The target was an SCP domain-containing protein from Alternaria, and the binder was a 66-residue miniprotein. Everything said here about structure and binding comes from computational prediction, not from measurement.

Target sequence: MTTTLTSTHTMPTLTTHPAIPSRDYMEIVNEWRAKLNMEALVHDPELETNAMDAVVAGNGAETHKLNPGTFGQVIAPGKLDTFEHVFVGGWLCEIPDLPGLGDVCASQSVGWNHNGQTGHAEILTSKDYARIGCALYADVWCCDLA

Starting binder sequence: MIFYFDFNAEELTEEEARELAERHLEADGYIIEEVDDPEIFPEPSFDDSGEDRPLVVRLAYRVRPR

This is the structural model for those sequences.
């Protein structure tokens, strides 16, 4: 349509436009929290700033950096278009038996090595956190929680 | 509640990491009730080779607000 020039991308491609990564990732976070029967996490711009500070400091490395206001932090490699693969495959699928994942980990874990750990999934499914903010820099995603 | 603080093992000793985490908790008014033994692990990797990943030291604290 011709809007062929206009309508299509209303979504997928345009919602991943660089200026709004926090909104796109928050939708993914809370869709999966809902599938896990957990309360939504609240977007926190200060946690997002803390996450950005960490990934900038790491500059391509998965480097933790603790800033005021953060009480949990998860890090993994990824790209702008892969947040769901990171969030689900890289982190949640550390515990593939979580009720609500169904069989998604059979495909989402492809390529991931969790190294025998479950701690990222434990943070992301903990009831002790209410807020989240995430950032991407130099092919590393980080989310900070509180 | 339980909070987790992760640090890169190559950058901080366990003692330095504990000092930072505990100062961080105290600054926000939490009272530390229990400290677990640290856990050491590599971060997740994609497209594979976890063998050379930097190690993380994870500190877990059971806390309550003041």
């Amino acid at each position: 349509m011709t809007t062929t020039l206009t309508s299509t991308h209303t979504m997928p491609t345009l919602t991943t436009h660089p200026a709004i990564p926090s909104r796109d990732y928050m939708e993914i976070v809370n869709e999966w929290r809902a599938k896990l029967n957990m309360e939504a996490l609240v977007h926190d711009p200060e946690l997002e700033t803390n996450a950005m500070d960490a990934v900038v400091a790491g500059n391509g490395a998965e480097t933790h950096k603790l800033n005021p206001g953060t009480f949990g932090q998860v890090i993994a490699p990824g790209k702008l278009d892969t947040f769901e693969h990171v969030f689900v495959g890289g982190w949640l699928c550390e515990i593939p038996d979580l009720p609500g994942l169904g069989d998604v980990c059979a495909s989402q874990s492809v390529g991931w090595n969790h190294n025998g750990q479950t701690g990222h999934a434990e943070i992301l499914t903990s009831k002790d956190y209410a807020r989240i903010g995430c950032a991407l820099y130099a092919d590393v995603w980080c989310c900070d929680l509180a | 509640m339980i909070f987790y603080f992760d640090f890169n093992a190559e950058e901080l000793t366990e003692e330095e990491a504990r000092e930072l985490a505990e100062r961080h908790l105290e600054a926000d008014g939490y009272i530390i009730e229990e400290v677990d033994d640290p856990e050491i692990f590599p971060e997740p990797s994609f497209d594979d080779s976890g063998e050379d990943r930097p190690l993380v030291v994870r500190l877990a604290y059971r806390v309550r607000p003041r």

In the starting model, the binder's first strand ran along the target with Phe3 and Phe5 against the target's Phe71, Phe5 and Phe7 against its Leu66, and the side chain of Asn8 hydrogen-bonded to the backbone of its Glu62 and His64. His24, Leu25 and Asp28 on the helix, with Tyr30 on the second strand, also met Phe71. The loop from Glu43 to Asp47 covered a second area: Pro44 touched the target's Trp112 and His120, Phe46 lay against His85, Gly111 and Trp112, and Glu43 hydrogen-bonded to His64 and His120 despite sitting near the like-charged Glu62. Arg53 formed a salt bridge with that same Glu62, and Arg58 reached the backbone of Gly119. Each candidate below changed the current lead, which at the outset was this design.

The first candidate combined Tyr4Phe, Phe5Met and Arg58Ser, and its predicted affinity for the target decreased. Arg58 had hydrogen-bonded to the target's Gly119 backbone, while Ser58 made no steady contact, probably because serine is much shorter. Met5 kept the target's Leu66 but lost Phe71, touching His64, Lys65 and Gln73 instead. Phe4 still met Ile123. The three mutations were not separated, so none can be blamed alone, and the lead stayed unchanged.

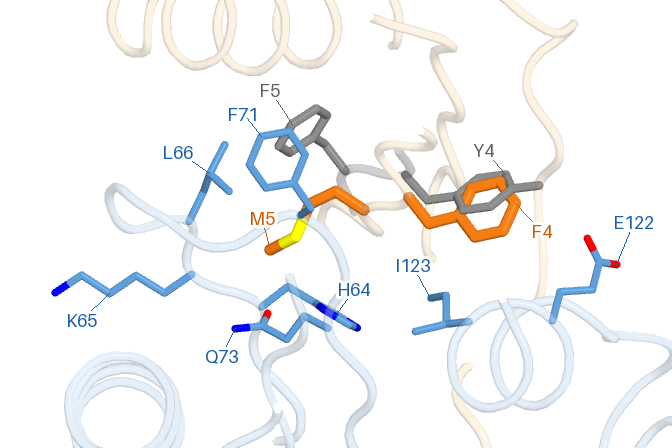
Close-up of Tyr4Phe and Phe5Met, with old side chains gray, new ones orange and target residues, including Leu66, Phe71 and Ile123, blue. These views use one predicted model apiece and draw its polar contacts as dashes; the text goes by what most predictions agree on, which may be fewer bonds.

The next candidate carried Phe3Leu, Phe5Ile and Pro42Lys; with these in place, the binder plausibly bound the target worse, according to the model. Leu3 kept the target's Phe71 but lost Tyr129, and Ile5 kept Leu66 but lost Phe71. Smaller, non-aromatic side chains probably offered less surface to these aromatic residues. Lys42 gave up Pro42's contact with the target's Asn115, though its backbone bonded to Gln117. The shares of the three mutations remain unknown, and none was kept.

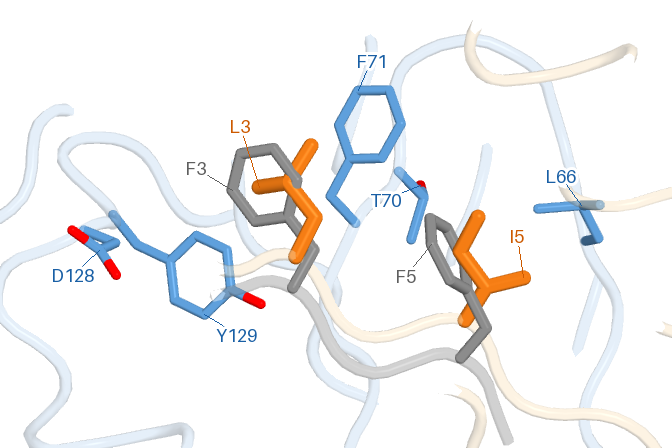
Close-up of Phe3Leu and Phe5Ile near the target's Leu66, Phe71 and Tyr129.

Pro44Val was then tried alone. When it was introduced into the current lead, predicted binding declined sharply. Pro44 had rested against the target's Trp112 and His120; for Val44 the model gave no interface reliable enough to read. Both side chains are nonpolar and modest in size, so the contacts do not explain the drop. Proline stayed.

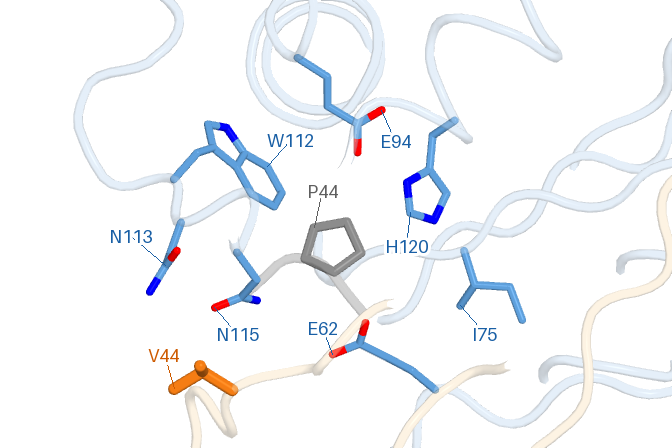
Close-up of Pro44Val, laid onto the earlier design's pose, near the target's Trp112 and His120.

For Phe46Leu, predicted binding to the target was steady. Phe46 had touched the target's His85, Gly111 and Trp112; Leu46 kept the latter two and exchanged His85 for Pro77. Leucine is still a sizeable nonpolar side chain, which probably explains why little changed. The mutation was not carried forward, and phenylalanine remained in the lead.

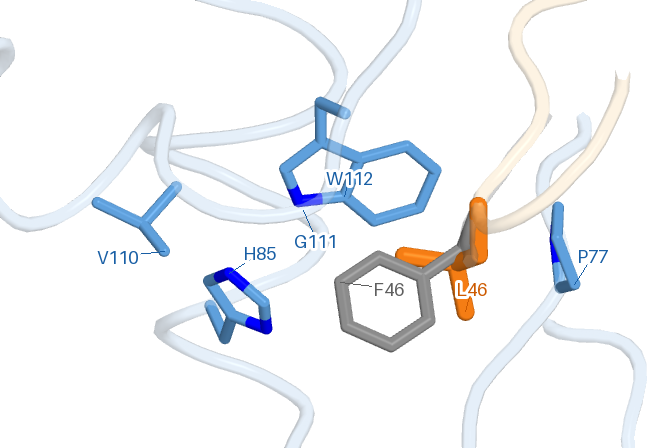
Close-up of Phe46Leu with the target's Pro77, His85, Gly111 and Trp112.

The variant with Asp6Glu, Leu25Ala and Glu43Arg behaved as a badly compromised binder in the predictions. In the lead, Asp6 touched the target's His64, Leu25 touched Phe71, and Glu43 bonded to His64 and His120. No dependable pose emerged for the variant, so its new contacts cannot be described, nor can the loss be assigned to one mutation. All three were dropped.

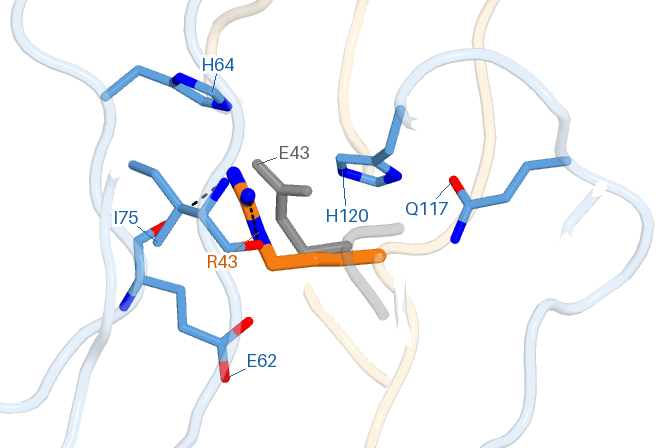
Close-up of Glu43Arg near the target's Glu62, His64 and His120.

The binder bearing Met1Phe, Tyr30Asp, Phe41Pro and Arg53Met underperformed the current lead by a wide margin in the predictions. The lead's Met1 met the target's Asp128, Tyr30 met Phe71, Phe41 met Gln117, and Arg53 paired with Glu62. The variant's interface could not be placed with confidence. Methionine has no charge with which to pair with Glu62, which may have contributed, but four simultaneous changes leave the cause open. The lead was untouched.

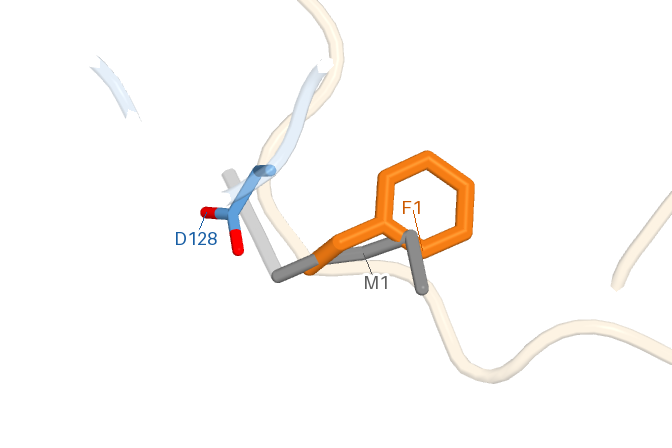
Close-up of Met1Phe, laid onto the earlier design's pose, near the target's Asp128.

Next came Phe5Arg, Glu43Asp, Ser45Ile and Phe46Gln together, and the variant's predicted affinity for the target decreased greatly. These positions had supplied contacts to the target's Leu66 and Phe71, bonds to His64 and His120, a backbone pairing with Asn113, and cover over Trp112. Two of the mutations replaced a nonpolar aromatic with a polar side chain, a likely handicap beside such nonpolar neighbors. With no trustworthy pose, that remains a guess, and the lead stood.

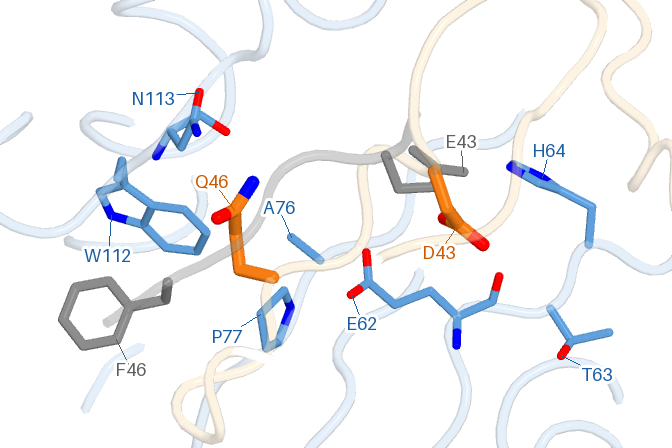
Close-up of Phe46Gln and Glu43Asp, laid onto the earlier design's pose, near the target's Glu62, His64 and Trp112.

Glu43Arg was also tested by itself. With it in place, the binder plausibly bound the target far worse, as modelled. On paper, arginine should suit the target's Glu62 better than glutamate does. Yet Glu43 also hydrogen-bonded to His64 and His120, and a longer, positively charged side chain probably suited those histidines less well. The variant's own contacts were too uncertain to confirm this. The result shows that this mutation alone could account for a large loss, although it does not clear Asp6Glu or Leu25Ala. Glutamate was retained.

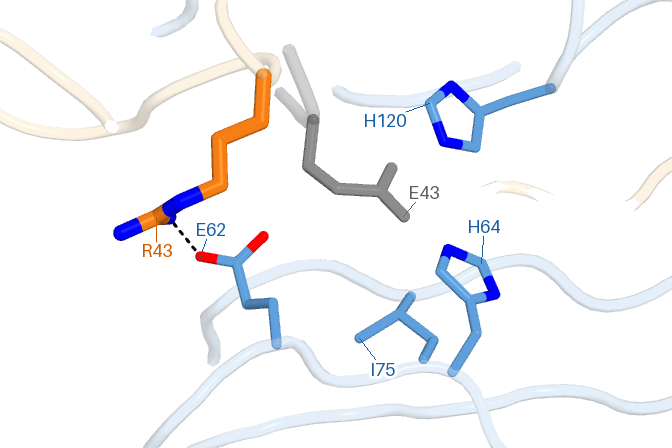
Close-up of Glu43Arg alone with the target's Glu62, His64 and His120.

When Tyr4Phe, Asp6Thr and Phe41Tyr were introduced into the current lead, predicted binding improved. Phe4 kept the target's Ile123 and its backbone bond to Tyr129, and now touched Tyr129 as well. Thr6 hydrogen-bonded to His64 and to the backbone of Gln73, where Asp6 had only made contact with His64. Tyr41 met Gly119 and His120 in addition to Gln117. Elsewhere, Arg58 gained a salt bridge with the target's Glu122. The added polar and aromatic contacts probably helped, but credit cannot be divided among the three. All were carried forward in a new lead.

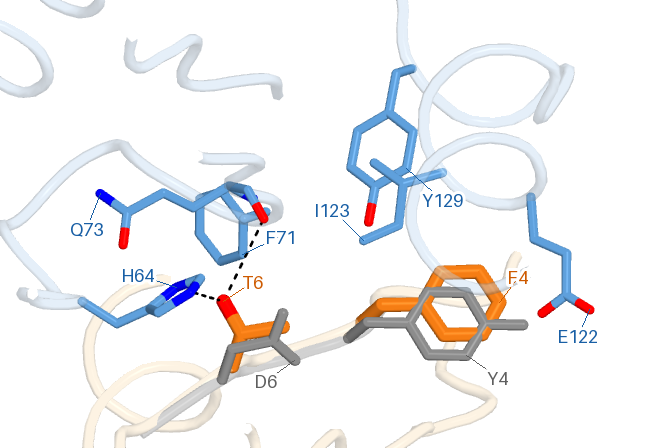
Close-up of Tyr4Phe and Asp6Thr near the target's His64, Gln73, Ile123 and Tyr129.

For Arg58Phe, made alone on that lead, predicted binding to the target was lower. Arg58 had bonded to the target's Gly119 backbone and paired with Glu122; Phe58 lost both and lay against Gln117, Gly119 and His120. In this setting, the lost charge pairing probably cost more than the aromatic contact returned. Thr6 also lost its bond to the backbone of Gln73. Arginine stayed.

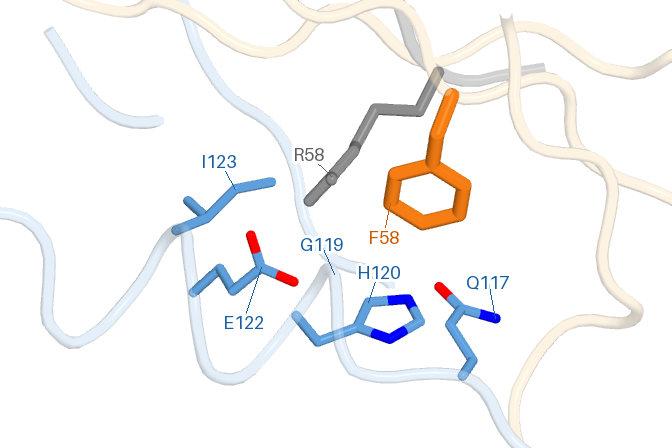
Close-up of Arg58Phe with the target's Gln117, Gly119, His120 and Glu122.

The variant with Phe3Ile, Phe7Ile, Tyr30Trp and Glu43Asp behaved as a severely compromised binder in the model. The lead's Phe3 met the target's Phe71 and Tyr129, Phe7 met Leu66, Tyr30 met Phe71, and Glu43 bonded to His64 and His120. No replacement contacts could be read reliably, and the group does not show which mutation mattered. None was adopted.

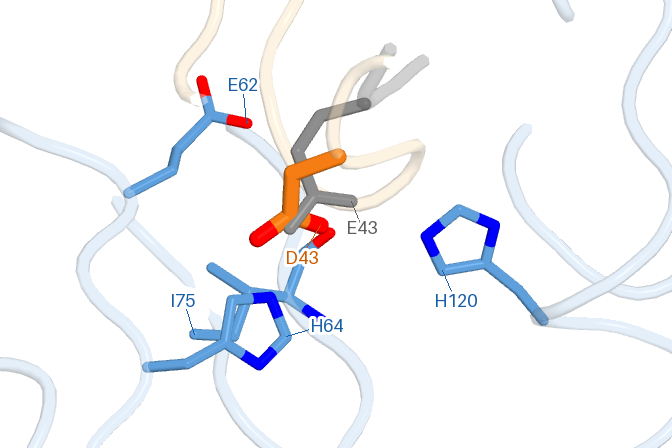
Close-up of Glu43Asp, laid onto the earlier design's pose, near the target's Glu62, His64 and His120.

The binder bearing only Phe7Leu was predicted to underperform the current lead by a wide margin. Phe7 had rested on the target's Leu66, whereas Leu7 made only faint contact with Leu66 and His64. The smaller, non-aromatic side chain probably filled this site poorly. Nearby, Asn8 lost its bond to the backbone of Glu62. Phenylalanine was kept.

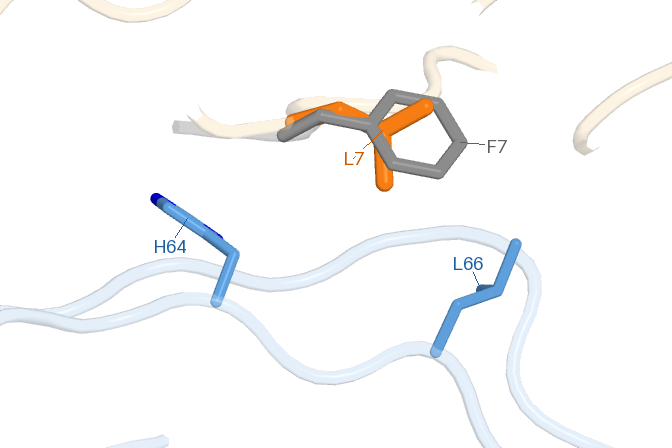
Close-up of Phe7Leu with the target's His64 and Leu66.

Asn8Leu came next, and the variant's predicted affinity for the target decreased greatly. The side chain of Asn8 had hydrogen-bonded to the backbone of the target's Glu62 and His64, with further contact to Thr63. Leucine's side chain cannot form hydrogen bonds, which probably explains much of the loss, although the variant's pose was too uncertain to inspect. Asparagine remained.

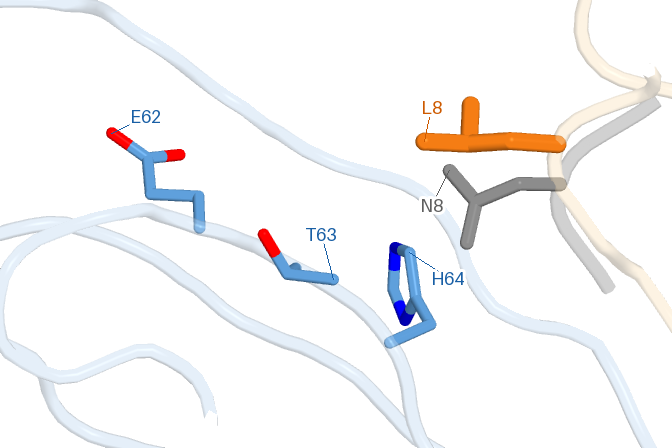
Close-up of Asn8Leu near the target's Glu62, Thr63 and His64.

With Pro44Trp in place, the binder plausibly bound the target much worse, again by prediction. Pro44 touched the target's Trp112 and His120, but no reliable pose showed where Trp44 would go. Its bulk may have been hard to fit, yet the far smaller valine had also failed here in the starting design, so size alone is not a full explanation. The lead kept proline.

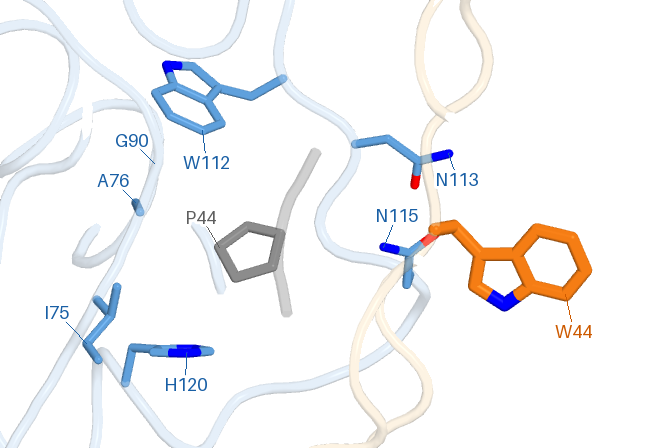
Close-up of Pro44Trp, laid onto the earlier design's pose, near the target's Ala76, Trp112 and His120.

When Ile2Lys, Asp28His, Pro44Val and Arg58Phe were introduced together, predicted binding improved. Lys2 preserved the backbone bond to the target's Asp128. His28 kept Phe71, added Pro68 and bonded to the backbone of Gly69. Val44 touched Ala76, Trp112, His114 and His120, while Phe58 lay on Gln117 and Gly119. Pro44Val and Arg58Phe had each looked harmful alone, the former in the starting design and the latter in this lead, so their effects probably depended on the surrounding sequence. The group gives no way to rank its members. All four entered the new lead.

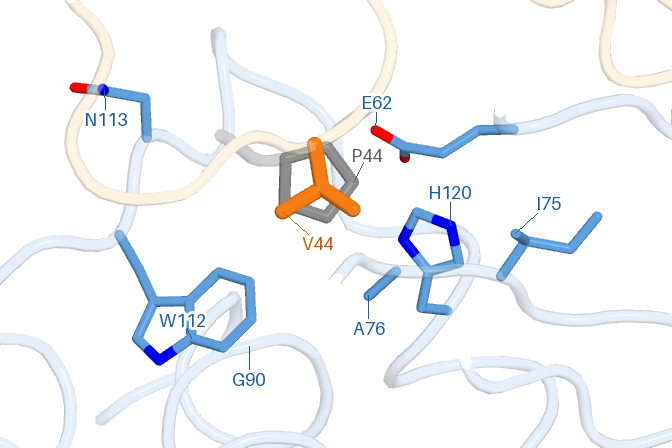
Close-up of Pro44Val near the target's Ala76, Trp112 and His120.

For Val44Ile, predicted binding to the target was higher. Ile44 kept the target's Ala76, Trp112 and His120, and traded His114 for Gly90. Isoleucine's slightly larger nonpolar side chain probably suited this surface better. Around it, Ser45 and Asp48 gained bonds to Asn113, and Arg53 paired with Glu62 while giving up its contacts with Asn113 and Asn115. As the only mutation, Val44Ile earned the gain and joined the lead.

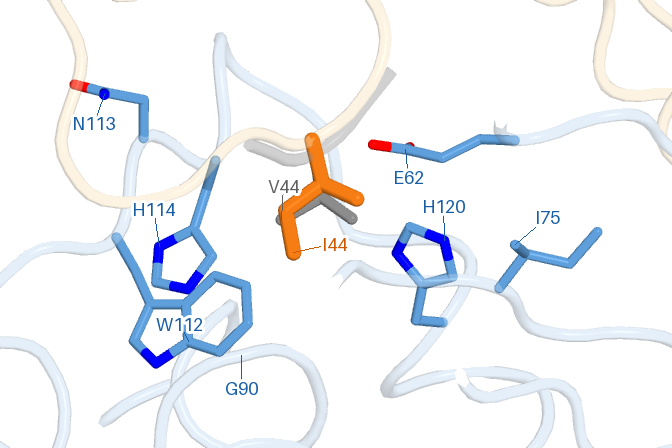
Close-up of Val44Ile with the target's Gly90, Trp112 and His120.

The variant with Phe5Met, Phe7Ile, Glu43Val and Ser45Arg behaved as a heavily compromised binder in the predictions. It altered contacts to the target's Leu66 and Phe71, to Glu62, and to Asn113. Phe7Ile is a reasonable suspect, since the similar loss of an aromatic ring in Phe7Leu was damaging alone, but the unreliable pose settles nothing. All four were rejected.

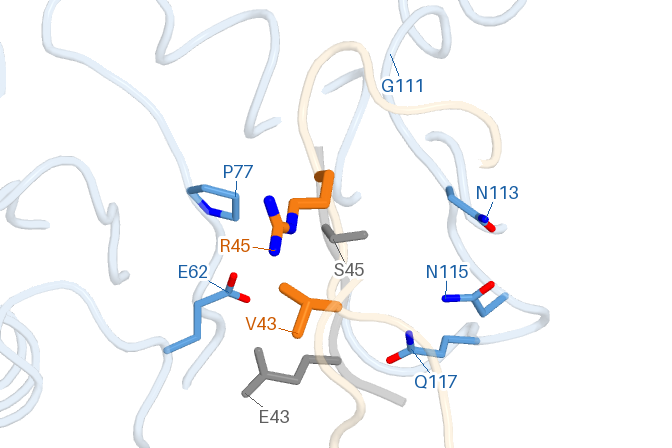
Close-up of Ser45Arg and Glu43Val near the target's Glu62, Asn113 and Asn115.

The binder bearing Phe46Gly was predicted to underperform the current lead. Phe46 had covered the target's His85, Gly111 and Trp112; Gly46 only grazed Pro77, Gly111 and Trp112. With no side chain beyond a hydrogen, glycine probably left too little nonpolar contact. The side-chain bonds from Ser45 and Asp48 to Asn113 also vanished. Phenylalanine was kept.

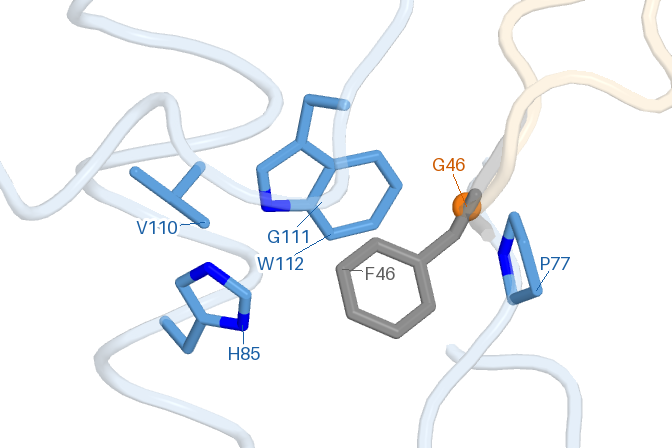
Close-up of Phe46Gly with the target's Pro77, His85, Gly111 and Trp112.

The best design overall was therefore the lead created by Val44Ile, predicted to bind far better than the start. It carried Ile2Lys, Tyr4Phe, Asp6Thr, Asp28His, Phe41Tyr, Pro44Ile and Arg58Phe.

Final binder sequence: MKFFFTFNAEELTEEEARELAERHLEAHGYIIEEVDDPEIYPEISFDDSGEDRPLVVFLAYRVRPR

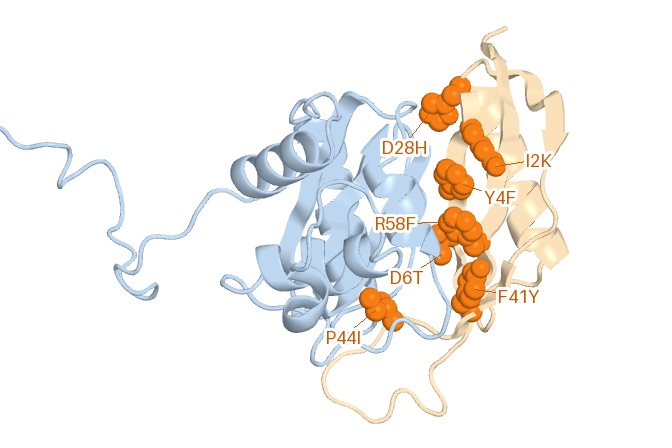
The whole final complex, with the target pale blue, the binder pale orange and side chains that differ from the start shown as orange spheres.

Taken together, the predictions favored a binder that meets this target with nonpolar bulk in two areas, supported by a few well-placed polar groups. Along the first strand, Phe7 mattered most clearly: leucine alone was very damaging against the target's Leu66. Phe3 and Phe5 also appeared to suit the target's Phe71, though their replacements were tested only in groups. Position 8 favored asparagine, whose side chain can bond to the target's backbone, over nonpolar leucine.

In the loop, position 43 favored glutamate despite the nearby Glu62. Arginine was harmful alone, while aspartate and valine appeared only in failing groups. Position 44 favored isoleucine over valine in the later background, but valine's earlier failure warns that context matters, and tryptophan fared badly. Position 46 called for a substantial nonpolar side chain: phenylalanine and leucine were about equal, glycine was worse, and glutamine failed only in company.

Other lessons are less certain. Phe4, Thr6 and Tyr41 arrived together, as did Lys2 and His28 with two further changes, so their separate values are unknown. Position 58 is unresolved, because phenylalanine hurt alone yet belongs to the best design. The predictions advise against shrinking Phe7, removing the polar side chain of Asn8, reversing the charge of Glu43 or stripping position 46 bare, and they favor retesting single mutations whenever the surrounding sequence changes.